Editing a minibinder against a Cucumis Bet v I/Major latex protein domain-containing protein

Target sequence: MMESDSIEKKFKLKHSSAEKFYGFLRNDLGDLVKMFPDVYKTIEVVEGRTFSSGSVVHFQYHLGDQVVSEKWLIKVADDAKKCIVYEAVEGDMLNYYKMLRARVEAVNGRSNEIGESFAEWTVEFEKADENVPLPQTHLDLFVEMSKAVDAYCFSCSK

Starting binder sequence: SVEEIMREFRRALRELRRQMREARRRRGGDEEEEIDDLVDEFMAGMAKVYDAMEEQGFSPEEAREVFARMLAELFRALREAKREAQ

All structures and binding outcomes here are computer predictions, not measurements.

1. Y50N/A68K/R76H reduced predicted binding relative to the starting design, the first parent. In that design, binder Y50 had hydrogen-bonded to the backbone of target S155, while A68 and R76 lay against target Y152 and D38, respectively. The candidate could not be placed reliably on the target, so the cause remained unclear.

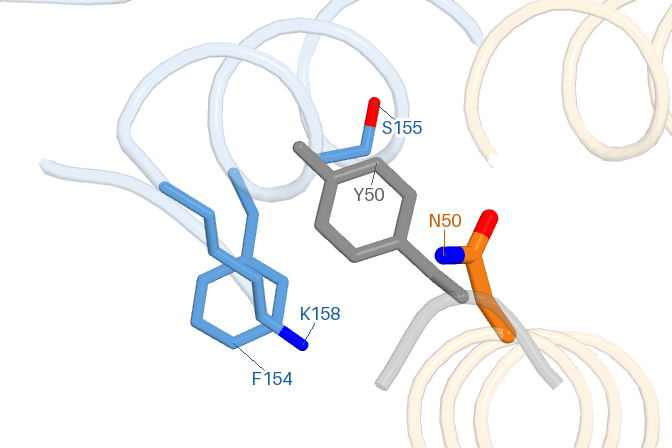
Y50N near target F154, S155 and K158, with the old side chain gray, the new one orange and target residues blue. Dashes in these pictures mark polar contacts in a single prediction; the text counts only contacts that most of the models share.

2. A47V/F67M/L71I/K82R greatly improved predicted binding, and this candidate became the parent. The larger V47 reached target H15 and A151 as well as F154. M67 and I71 both stayed on target Y152, with M67 trading target S155 for A151 and I71 trading A151 for M35. R82 took over from binder R79 in a salt bridge with target E144. A closer hydrophobic fit may have helped, though no edit was tested alone.

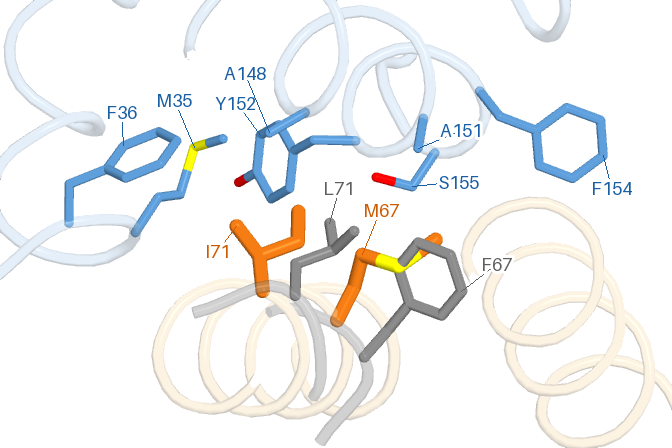
L71I and F67M beside target M35, A151 and Y152.

3. With A68S/R76I/R82M, predicted binding was sharply reduced. Binder A68 had only grazed the target, but the two arginines had paired with target D38 and E144. Uncharged replacements cannot form those salt bridges, a plausible cost, although no dependable complex emerged to confirm it.

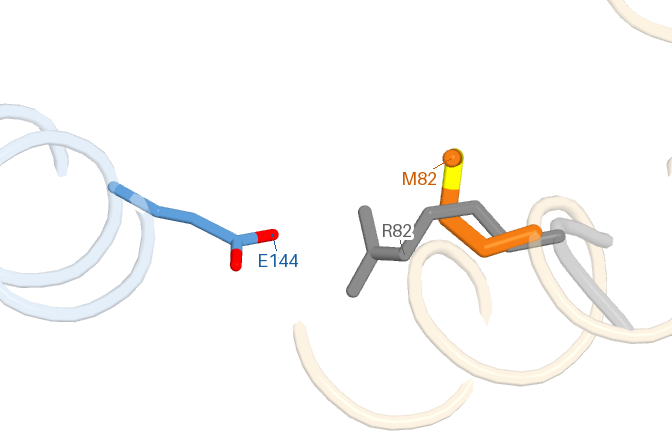
R82M near target E144, with the candidate overlaid on the parent's pose.

4. D36E/A44T/R64E/F75A strongly reduced predicted binding. The F75 ring had spanned target F36, E144 and A148, whereas alanine reached only F36. E64 merely brushed target S155, where arginine had rested, and T44 remained marginal. New salt bridges from E36 to target K9 and K147 apparently could not offset the lost packing.

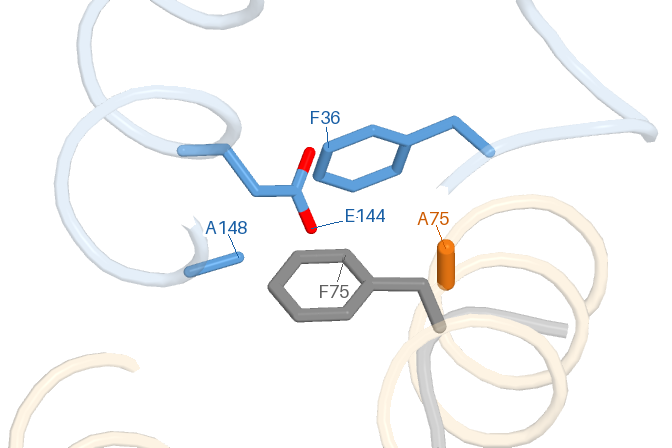
F75A beside target F36, E144 and A148.

5. D36E/D40S/A72D left predicted binding much reduced, with no trustworthy pose. Binder D40 had paired with target K14, and A72 had sat against target P37 while forming a backbone hydrogen bond with target M35. Removing the first charge, or adding one at such a close approach, could each have hurt.

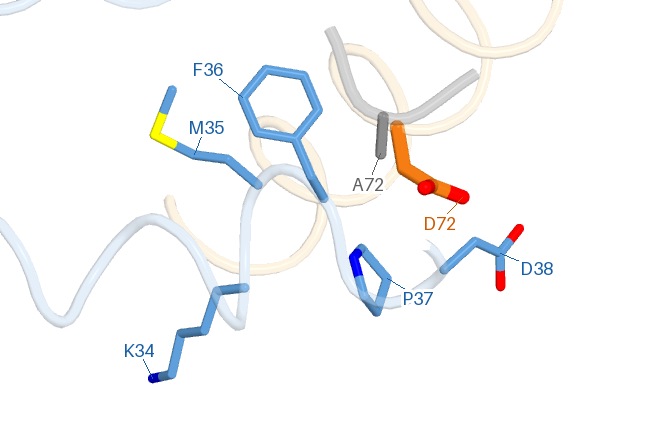
A72D near target M35, P37 and D38.

6. For A72R/L78I/R79H, predicted binding was greatly reduced. R72 still touched target P37 but lost the backbone bond to M35, and binder M67, I71 and F75 lost target Y152, M35 and A148, respectively. I78 met target E144, H79 bonded to the backbone of target G64, and new salt bridges appeared elsewhere. The disturbed central packing probably outweighed these gains.

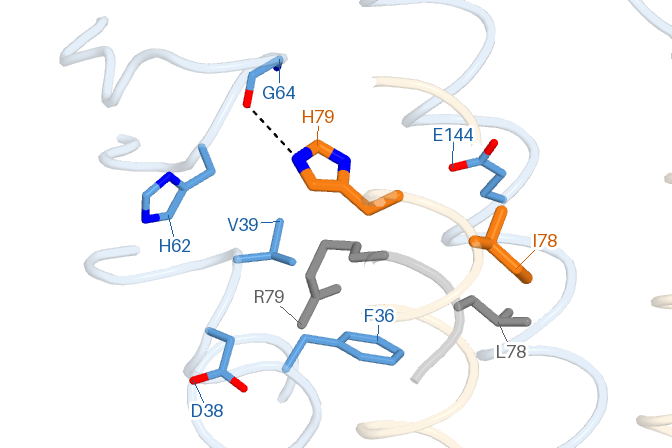
R79H and L78I near target V39, G64 and E144.

7. D36S/A44F/Y50W/A68G severely reduced predicted binding. Of the replaced residues, only Y50 had made firm contact, with target F154 and S155. The bulkier rings may have fitted poorly, but the modelled placement was too uncertain to tell.

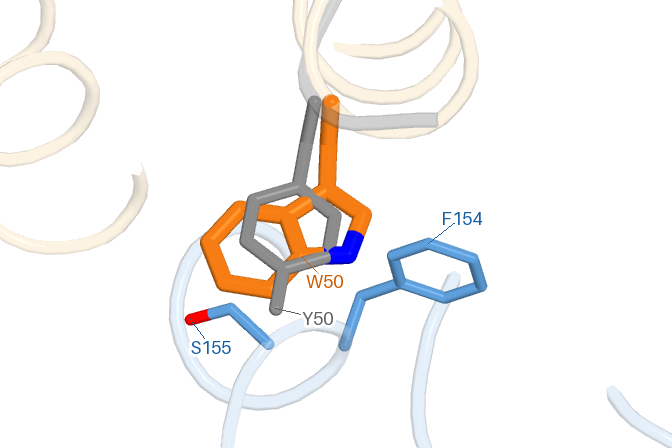
Y50W near target F154 and S155, with the candidate superimposed on the parent's pose.

8. A68I/I71L/R76H reduced predicted binding. I68 settled against target K34, M35 and Y152, which alanine had only skimmed. However, L71 exchanged target M35 for A148, and H76 held target D38 through a hydrogen bond in place of a salt bridge. Either change might have masked a benefit at binder position 68.

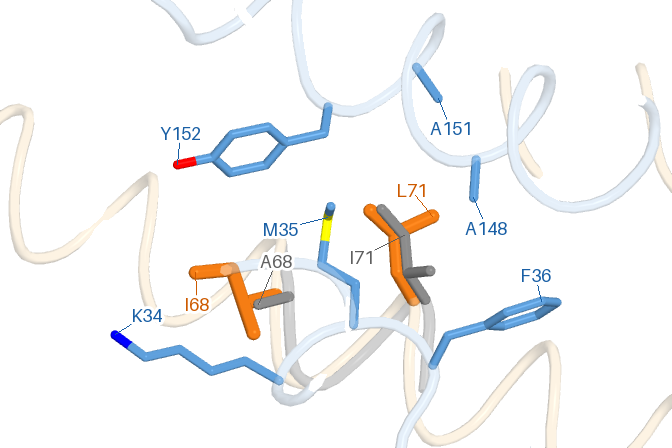
I71L and A68I beside target K34, M35, A148 and Y152.

9. After A44M/A72F/R76Y, predicted binding was heavily reduced, and no reliable arrangement was found. Phenylalanine was possibly too large for the spot where A72 had approached target M35 and P37, and tyrosine lacked the charge that R76 had offered target D38.

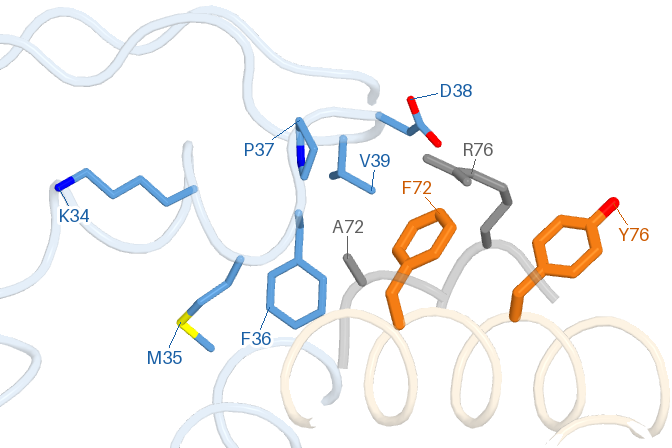
A72F and R76Y near target M35, P37 and D38.

10. D51V/R76S left predicted binding essentially unchanged, and the parent was kept. V51 lay against target F154 as aspartate had, while S76 hydrogen-bonded to target D38. The salt bridge there therefore seemed dispensable, at least in this pairing.

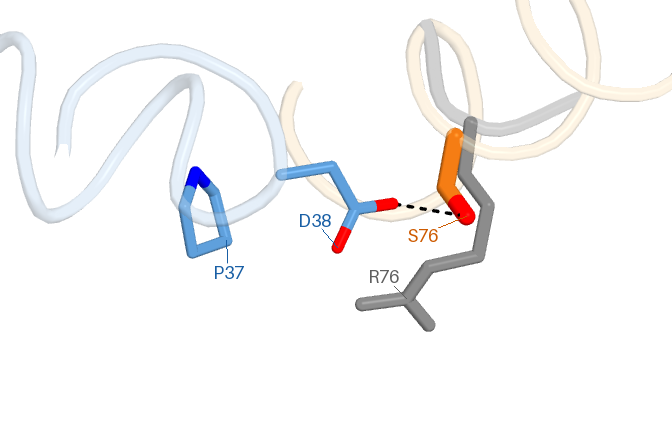
R76S beside target P37 and D38.

11. A44S/D51Y/F75L greatly reduced predicted binding. S44 and Y51 kept their predecessors' contacts, while L75 retained target F36 and A148 but lost E144. Together with candidate 4, this suggested that binder position 75 benefits from a broad aromatic ring, although other edits accompanied both replacements.

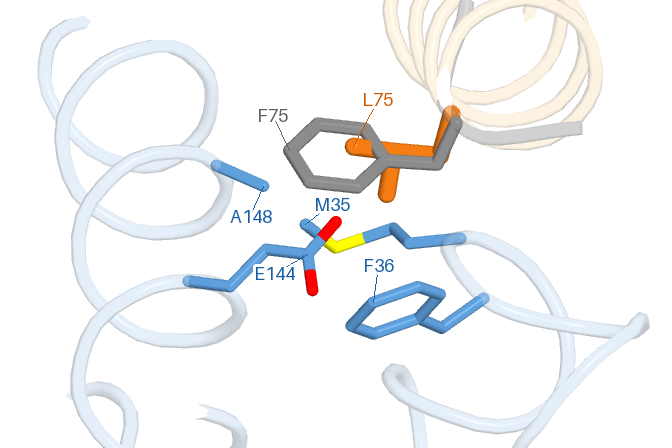
F75L beside target F36, E144 and A148.

12. With I71V/R76T, predicted binding was reduced. The shorter V71 touched target A148 instead of M35, as leucine had in candidate 8, and T76 hydrogen-bonded to target D38. Since a similar bond from serine had been tolerated, losing isoleucine's reach to target M35 was the likelier cause.

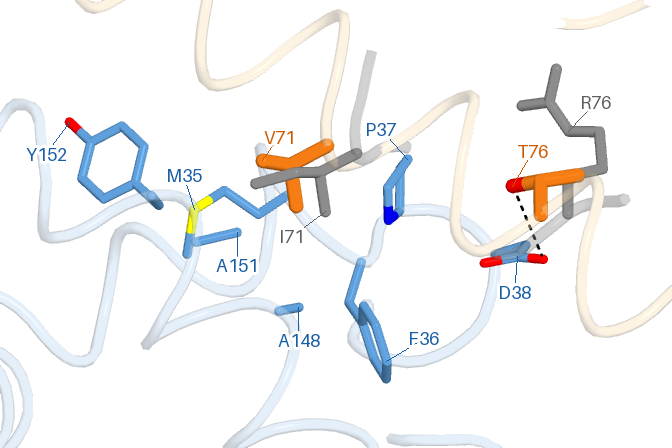
I71V and R76T near target M35, D38, A148 and Y152.

13. L78R/R79Y reduced predicted binding. R78 gained a salt bridge with target E144, but Y79 gave up arginine's contact with target V39 and scarcely reached G64. Because binder R82 already paired with that glutamate, a second arginine may have added little.

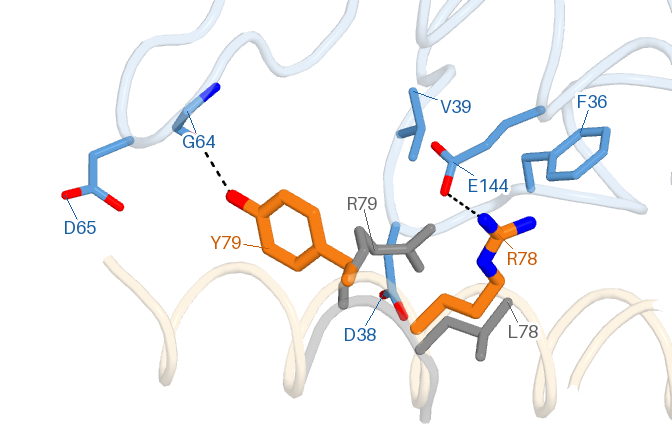
R79Y and L78R near target V39, G64 and E144.

14. D37A/D51A/P60K improved predicted binding, and all three edits were carried forward. A51 preserved the contact with target F154, neither A37 nor K60 steadily touched the target, and binder R64 lost its packing against target S155. These contacts did not explain the gain; altered overall charge or helix stability might have contributed.

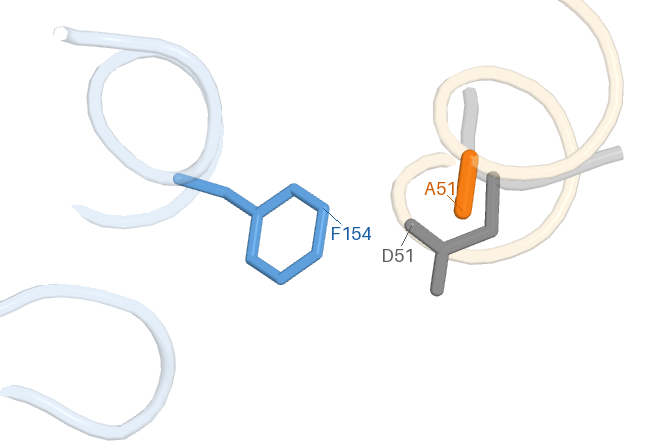
D51A beside target F154.

15. R64Q/A68V improved predicted binding and gave the next parent. R64 had touched target Y152 and hydrogen-bonded to S155, whereas Q64 bonded to both the backbone and side chain of that serine. V68 nestled against target K34, M35 and Y152, where alanine had made little contact. Binder D40 also gained a salt bridge with target K147, while A51 and I71 lost target F154 and A148, respectively. Better hydrogen bonding and fuller packing may both have helped.

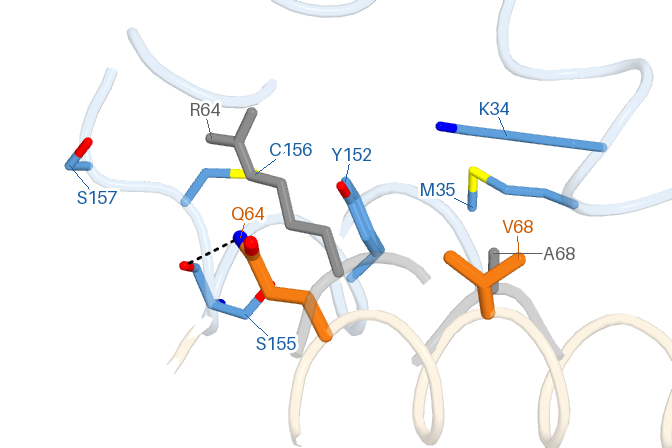
R64Q and A68V near target K34, M35, Y152 and S155.

16. For E32K/Y50Q/Q64N/A72K, predicted binding was sharply reduced. K32 found a salt bridge with target D140, but Q50 lost target F154 and the shorter N64 lost both bonds to target S155. Like arginine before it, K72 lacked the backbone bond to target M35, and binder V68 slipped off that methionine too. A long side chain at position 72 may hold the two backbones apart.

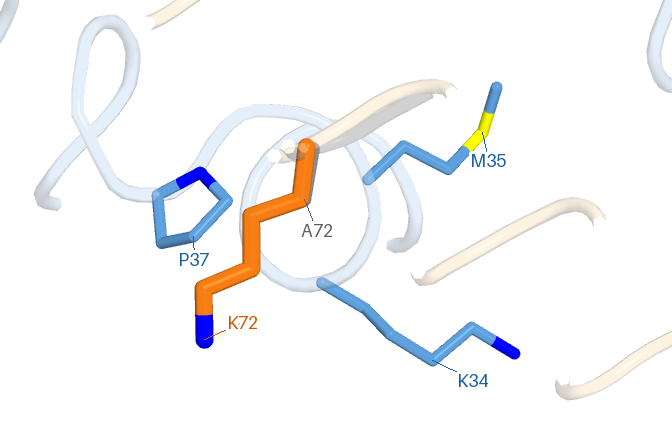
A72K near target K34, M35 and P37.

17. K60R/R76L reduced predicted binding. R60 bonded to the backbone of target S155, which lysine had only brushed. L76 still touched target D38 but could offer neither a salt bridge nor a side-chain hydrogen bond, and a nonpolar neighbour plausibly suited that carboxylate poorly.

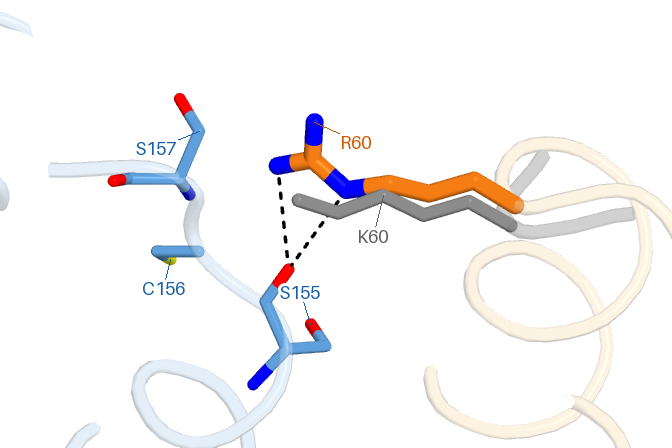
K60R near target S155, C156 and S157.

The best design overall was candidate 15, carrying D37A/A47V/D51A/P60K/R64Q/F67M/A68V/L71I/K82R. Its predicted binding was greatly improved over the start, and its interface was modelled with confidence.

Final binder sequence: SVEEIMREFRRALRELRRQMREARRRRGGDEEEEIDALVDEFMAGMVKVYAAMEEQGFSKEEAQEVMVRMIAELFRALREARREAQ

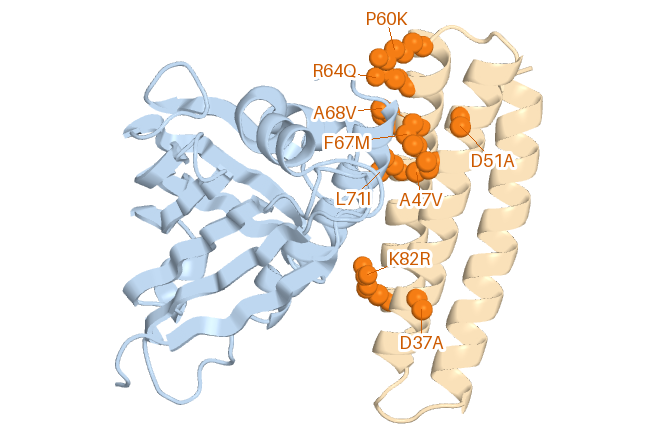
The final complex, with the target pale blue, the binder pale orange and side chains that differ from the start as orange spheres.

For this target, the predictions favored a closely fitted hydrophobic centre built from the binder's second and third helices. Binder V47 and Y50 covered target F154, M67, V68 and I71 gathered around target Y152, and F75 lay across target F36, E144 and A148. The branched V68 and I71 also reached target M35, while the small A72 allowed a backbone bond to it.

Around that centre, the predictions favored matched polar partners: binder Q64 for target S155, acidic D40 for target K14 and K147, and R76, R79, R82 and R83 for target D38, H62, E144 and D65, respectively. Serine was also tolerated at binder position 76. The results argued against large or charged residues at binder position 72, shrinking F75, replacing Y50 or I71, and trading central packing for outlying salt bridges. Because every candidate combined edits, these preferences remain inferences.